Designing a nanobody against a YlbF family regulator

The site is a mostly helical surface where greasy leucines and aromatic rings lie among polar glutamines and serines. A binder must cover the greasy parts without stranding polar groups away from water. The target is a YlbF family regulator from a Tissierellia bacterium, and the binder is a nanobody. Every structure and binding effect described here is a computational prediction, not a measurement.

Target sequence: MSNPYDKARELARSIKESDAYQKFMEQKKLIDEDPETKTMLSDFQKRQYELQLKQMNEEELSEEDSKKLQELFQILSLNNKASDYLAAEYQFGLMMQEISKTLSDIIDE

Starting nanobody: QVQLVESGGGLVQAGGSLRLSCAASGIPSPFYGMAWYRQDPGKQRALVARIYFNGKTSYDDSVKGRFTISRDNAKNTVHLQMNSLKPEDTAVYYCNAIDYKGLEDYWGQGTQVTVSS

The two are predicted to dock like this:
Amino acid sequence: MSNPYDKARELARSIKESDAYQKFMEQKKLIDEDPETKTMLSDFQKRQYELQLKQMNEEELSEEDSKKLQELFQILSLNNKASDYLAAEYQFGLMMQEISKTLSDIIDE
Amino acid sequence: QVQLVESGGGLVQAGGSLRLSCAASGIPSPFYGMAWYRQDPGKQRALVARIYFNGKTSYDDSVKGRFTISRDNAKNTVHLQMNSLKPEDTAVYYCNAIDYKGLEDYWGQGTQVTVSS
């Protein structure tokens, strides 16, 4: 009978073998080779995380911060490398969210 | 607080057209995509059409060539142009939006589309 820790390692291997993970890692590698685009994506992700923290703390969200985030996202959407990265990140995130929900359901039920 | 408000539903004869609109407000972060779903009584909501942040679209096979989804970037509005309507298209249609992280779905209240023979 395998234990949860062995199964967790098997799950991690399965994630790494998935199409979503491999496509995301490929796009991440391409972005690492483009410092200008990487800087824009990093700035966007940092701003998104800051906004998420405010939502979790029930703080009011600045209209200016939200507008800046929307504008940066529009710029990234027009950049082919950034757009491909964001699409791959989204698909990988869907898989990880589904896995995380399965694990968290045993606690919340 | 995000709100999605649908409009444009109603009664139309078979072969007719309707244009559904969905306006989004109170948006703190970008949407990865916006979509239209339909719901028949006693069934799960089913995807009809989706438009992603990069303009890419996806359609259910039953509506390809008849329905067109589009987005007005300046107004945070998505539209569904419904042509050559059939009685089978009768359903409640819902606007859906997915935030950038894909973790949150937002839904409108729905709009009735009724196609008479």

Residues are numbered sequentially along each chain, without an antibody numbering scheme. Each design makes one mutation in the incumbent, the best binder so far in the prediction.

Q: Binder G102, in the CDR3 loop, only grazes target Q97. What does G102F do?

A: Computed binding goes down, and the starting design remains the incumbent. The variant has no reliable pose. The ring may fit poorly here, but the contacts cannot establish that.

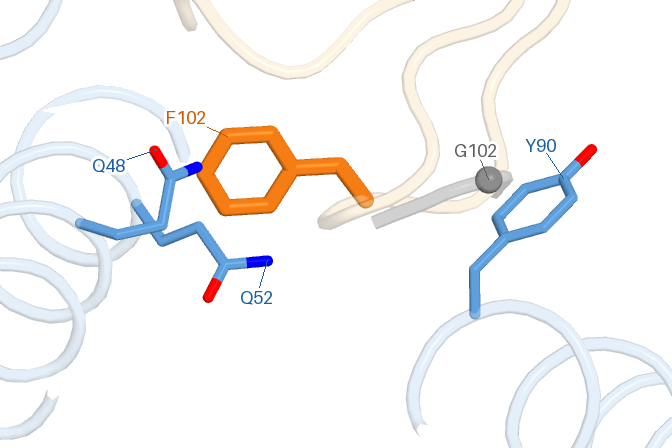
G102F is laid onto the earlier pose near target Q48, Q52 and Y90, with the old side chain gray, the new one orange and target residues blue. Each close-up shows one of several predicted models, with close polar atoms joined by dashes; the text counts only contacts that most of the models share.

Q: Binder Y100, in CDR3, packs against target F44, F73 and L86 and hydrogen-bonds to E89. How does Y100K fare?

A: It is a poorer predicted binder and is dropped. No trustworthy pose emerges. Lysine could in principle pair with E89, but it probably cannot replace a ring lying against hydrophobic side chains.

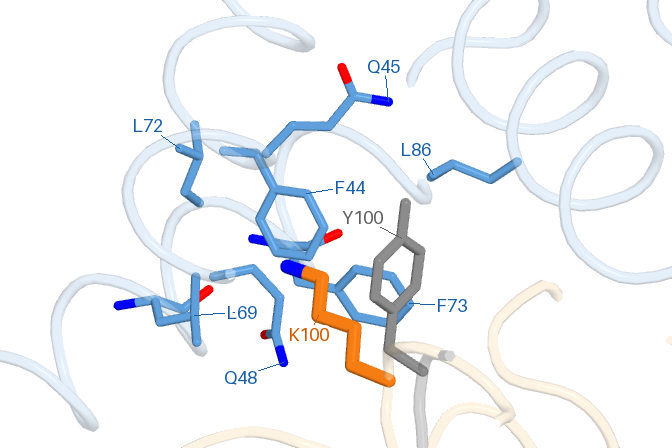
Y100K is laid onto the earlier pose near target F44, F73 and L86.

Q: Binder P28, in CDR1, rests on target L61, and its backbone hydrogen-bonds to S66. What follows from P28I?

A: Predicted binding is greatly improved, and this design becomes the incumbent. I28 keeps both interactions and adds target L51, while binder I27 gains packing and a backbone hydrogen bond with target Q70. The branched side chain plausibly covers the leucines better, and losing the proline ring may let the loop settle closer.

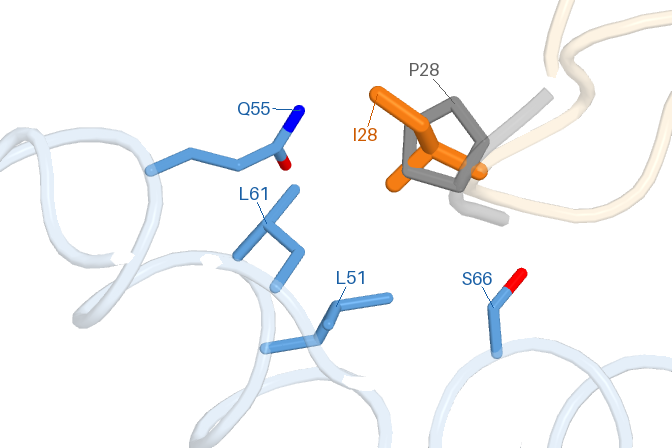
P28I is shown with target L51, Q55, L61 and S66.

Q: Binder K101, in CDR3, lies against target Q48. What is the effect of K101P?

A: The mutation is computed to be strongly unfavorable, so K101 stays. The variant cannot be placed with confidence. Proline removes a long side chain and restricts the backbone, and either change could disturb neighboring Y100.

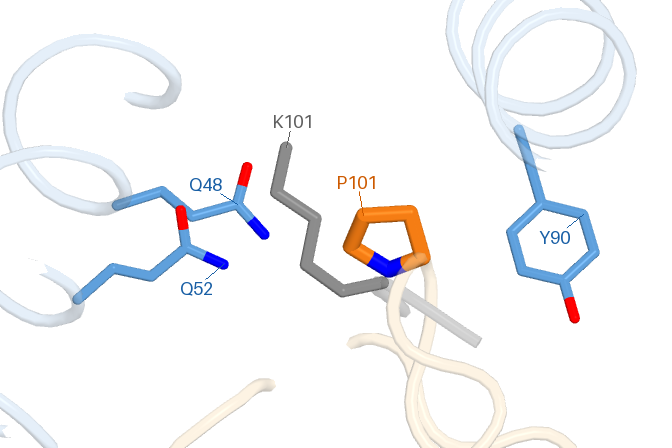
K101P is laid onto the earlier pose near target Q48, Q52 and Y90.

Q: Binder I98, in CDR3, now makes only glancing contact with target Y90. What happens with I98A?

A: Predicted binding is essentially unchanged, and the incumbent keeps I98. Alanine also just brushes Y90, which suggests that the larger side chain contributes little to this interface.

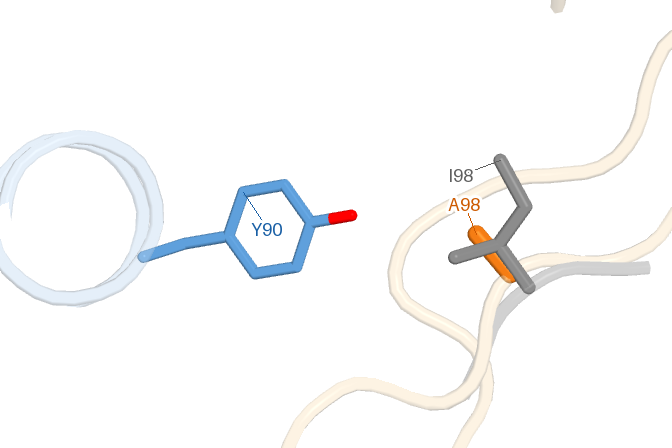
I98A is shown with target Y90.

Q: Binder P30, in CDR1, nestles among target F44, L69, Q70 and F73. How does P30L compare?

A: It comes out behind in the prediction and is not kept. The pose shifts, leaving L30 against target Q70 and Q74. Binder Y32 gains packing on target F44 and Q48 and a hydrogen bond to Q48, but binder I27 loses target Q70 and I28 loses L51. Proline's compact ring seems to suit this spot in a way that hydrophobicity alone does not.

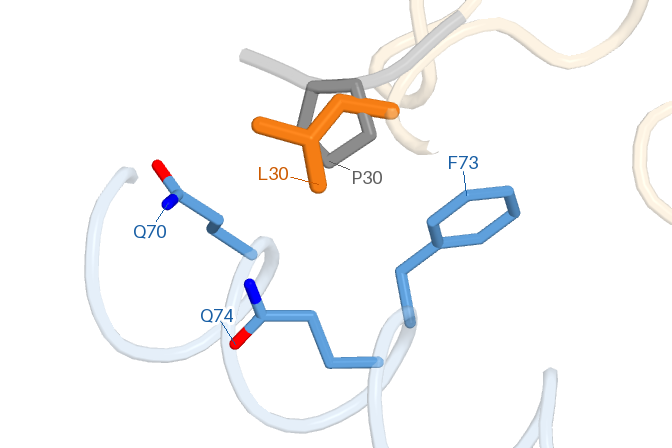
P30L is shown with target Q70, F73 and Q74, with the old binder laid onto the new pose.

Q: Binder L103, in CDR3, packs against target Q97. What does L103I do?

A: Computed binding stays about level, so the incumbent stands. I103 touches Q97 only lightly, hinting that close packing on this glutamine matters little.

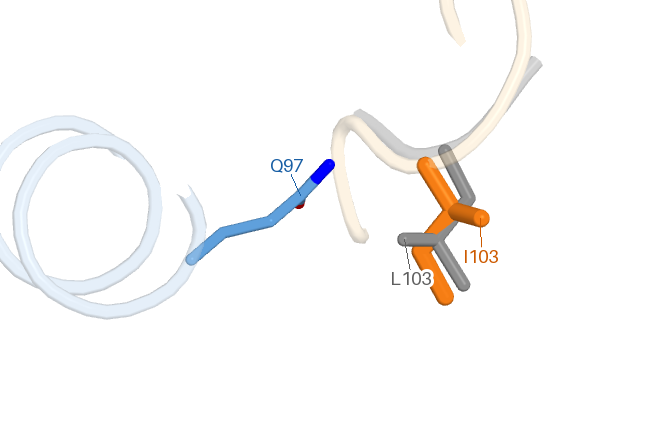
L103I is shown with target Q97.

Q: Binder F53, in CDR2, contacts target F73, S77, S83, L86 and A87. What comes of F53M?

A: Predicted binding is sharply reduced, and F53 is retained. There is no dependable pose. Methionine is also hydrophobic, so the likely loss is the broad, rigid ring that spans this patch.

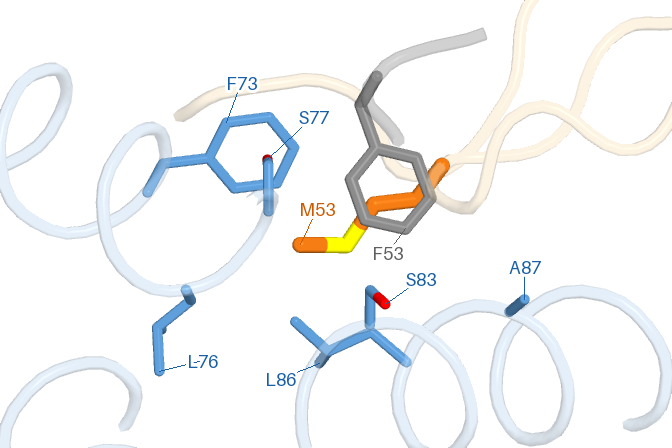
F53M is shown with target F73, S77, S83, L86 and A87.

Q: Binder P30 sits against target F44, L69, Q70 and F73. What is the result of P30K?

A: This is a much poorer predicted binder and is set aside. Its placement is uncertain. A long, charged chain probably fits badly in a snug, largely nonpolar site.

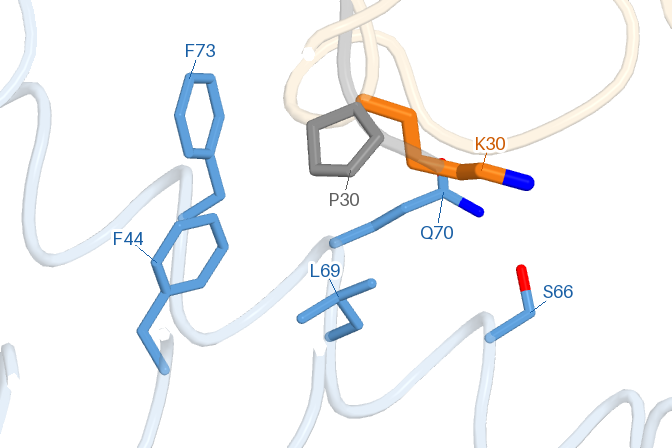
P30K is laid onto the earlier pose near target F44, L69, Q70 and F73.

Q: Binder L103 rests on target Q97. How does L103K fare?

A: Computed binding goes up, and the new incumbent carries both P28I and L103K. K103 only skims Q97, so the contacts do not explain the gain. Lysine may suit a partly exposed position better than leucine or isoleucine.

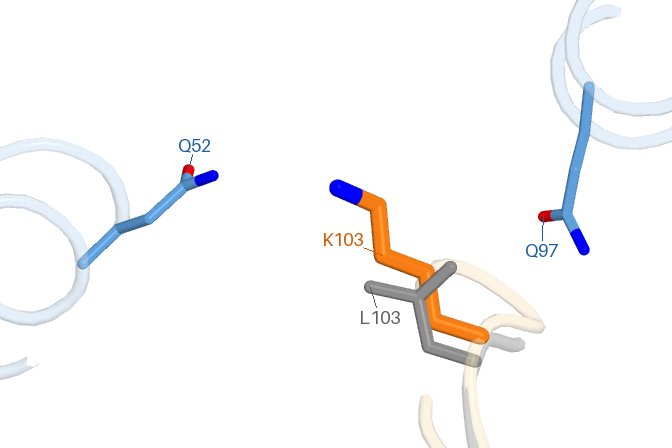
L103K is shown with target Q52 and Q97.

Q: What happens with P30Y, at the binder proline that touches target F44, L69, Q70 and F73?

A: It falls far behind in the prediction, and P30 stays. No convincing pose is found. Although the target offers aromatic partners, tyrosine is probably too bulky and also gives up proline's backbone constraint.

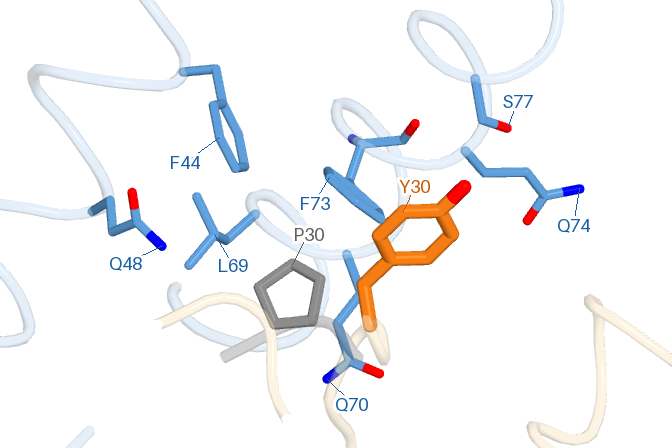
P30Y is laid onto the earlier pose near target F44, L69, Q70 and F73.

Q: Binder K101 still packs on target Q48. What does K101P do now that position 103 is lysine?

A: Computed binding again drops steeply, and the mutation is discarded. The pose is again unreliable. The nearby lysine evidently does not compensate, consistent with a local need for K101's side chain or backbone freedom.

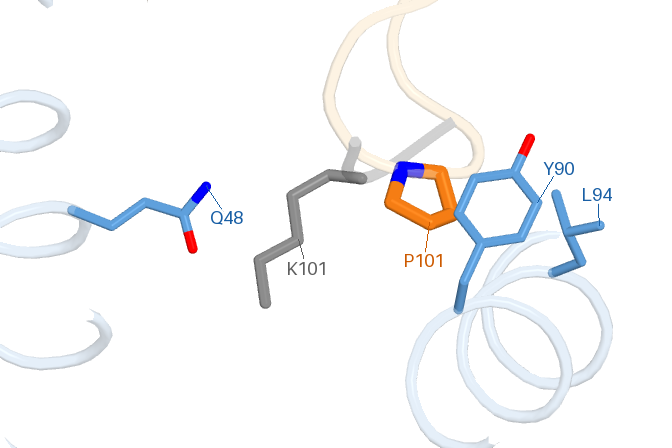
K101P is laid onto the earlier pose near target Q48, Y90 and L94.

Q: How does P30R compare, given binder P30's packing against target F44, L69, Q70 and F73?

A: It is computed to be highly unfavorable and is not carried forward. The variant has no well-defined pose. Arginine is large and charged, but uncharged replacements also lose ground, so proline's size and rigidity are the likelier common explanation.

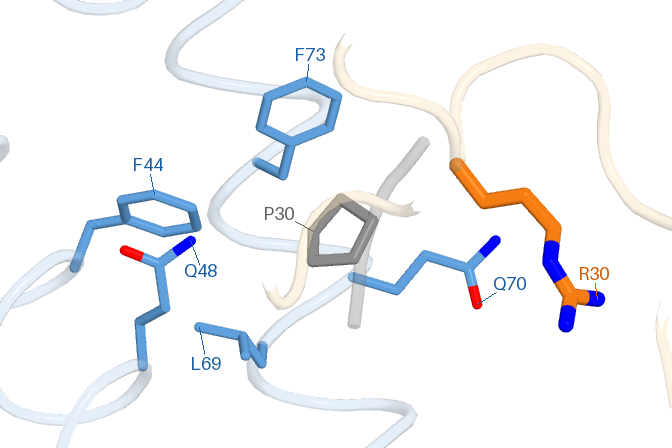
P30R is shown with target F44, Q48, L69, Q70 and F73.

Q: Binder Y52, in CDR2, has no consistent contact with the target. What is the effect of Y52T?

A: Predicted binding is greatly reduced, so Y52 remains. No credible pose results, and lost target contacts cannot account for this. The tyrosine may support the binder's own loops, including neighboring F53.

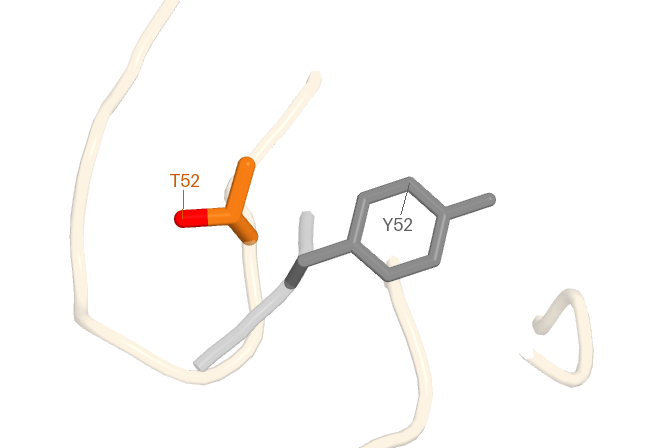
Y52T is shown with no target residue close enough to be drawn.

Q: Binder S29, in CDR1, lightly touches target Q48 and L69. What follows from S29I?

A: The design is a far poorer predicted binder, and serine is kept. The variant cannot be positioned reliably. A branched side chain between I28 and P30 may crowd the interface or distort the loop.

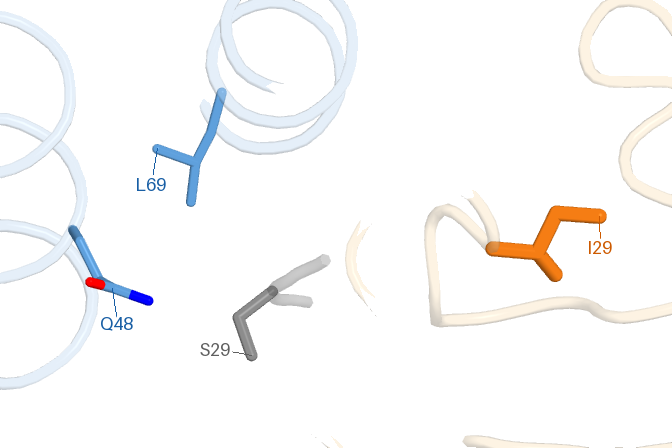
S29I is laid onto the earlier pose near target Q48 and L69.

Q: In the incumbent, binder I28 packs on target Q55 and L61, with a backbone hydrogen bond to S66. What does I28R do?

A: Computed binding goes down, and I28 stays. R28 merely grazes target L51, L61, S66 and L69, and the hydrogen bond is gone. A flexible, charged side chain probably covers these leucines less well than isoleucine.

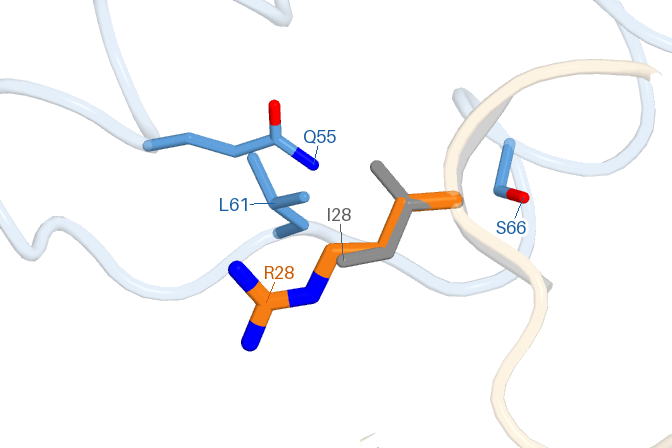
I28R is shown with target Q55, L61 and S66.

Q: Binder G102 makes only faint contact with target Q97. How does G102W fare?

A: It comes out ahead in the prediction and joins P28I and L103K in the incumbent. W102 packs against target L51 and Q55, plausibly extending the surface covered by binder I28. Phenylalanine was unfavorable here, but in the starting design, so the difference could reflect the larger ring, the intervening mutations or both.

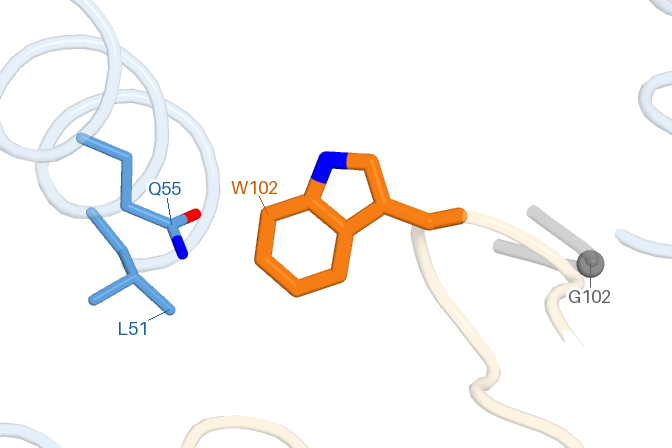
G102W is shown with target L51 and Q55, with the old binder laid onto the new pose.

Q: Binder Y32, in CDR1, lies against target Y90. What is the result of Y32I?

A: Predicted binding is much reduced, and the incumbent keeps Y32. I32 still packs on Y90, so the contact alone does not explain the loss. Tyrosine may offer a better ring-to-ring fit or help shape the loop.

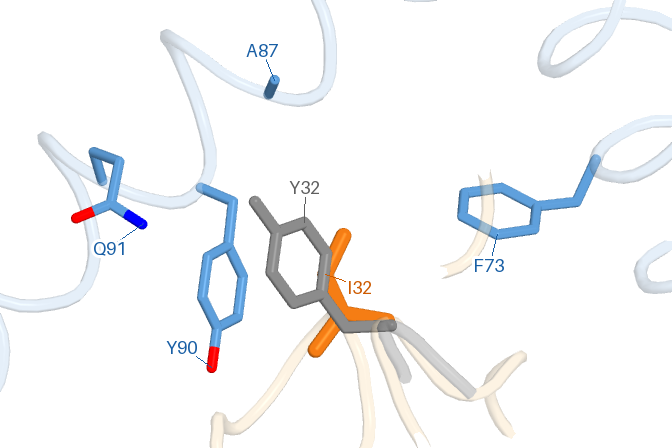
Y32I is shown with target F73, A87, Y90 and Q91.

The best design overall carries P28I, L103K and G102W. It is a far better predicted binder than the start, though its modelled interface is only moderately confident.

Final nanobody: QVQLVESGGGLVQAGGSLRLSCAASGIISPFYGMAWYRQDPGKQRALVARIYFNGKTSYDDSVKGRFTISRDNAKNTVHLQMNSLKPEDTAVYYCNAIDYKWKEDYWGQGTQVTVSS

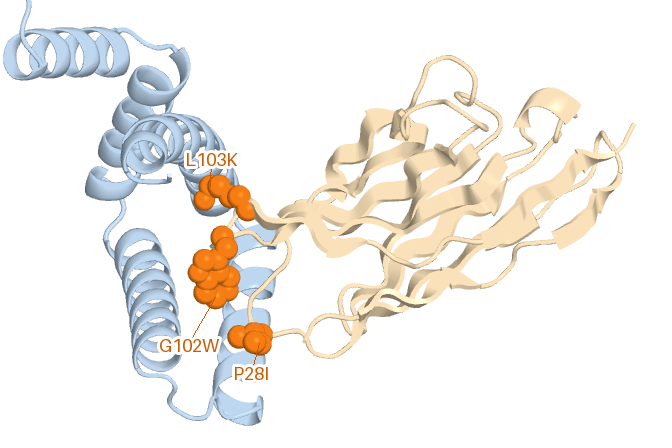
The whole final complex is shown with the target pale blue, the binder pale orange and the side chains that differ from the start as orange spheres.

The predictions favor shaped, nonpolar coverage of the patch around target F44, F73 and L86. Binder P30 supplies a compact, rigid ring, F53 a broad aromatic face, and Y100 a ring that also hydrogen-bonds to target E89 and the backbone of L86. Target Y90 is best met by keeping binder Y32.

Around target L51, Q55 and L61, the predictions favor branched, hydrophobic I28 and, with I28 and K103 present, the large ring of W102. Lysine is preferred at binder 103, where it lies along target Y90, G93, L94 and Q97 in the final model. Hydrogen bonds border these patches: the backbones of binder I27 and I28 reach target S66, N54 reaches S83, and in the framework the N73 backbone reaches Q74 and N76 reaches Q70. The side chains at 27, 54, 73 and 76 are untested.

The predictions argue against long, charged side chains at binder 28, 30 and 100, larger residues in place of S29 or P30, proline at 101, and giving up the rings at 32, 52 or 53. Position 98 tolerates alanine, while Y52 appears to need keeping even without a steady target contact.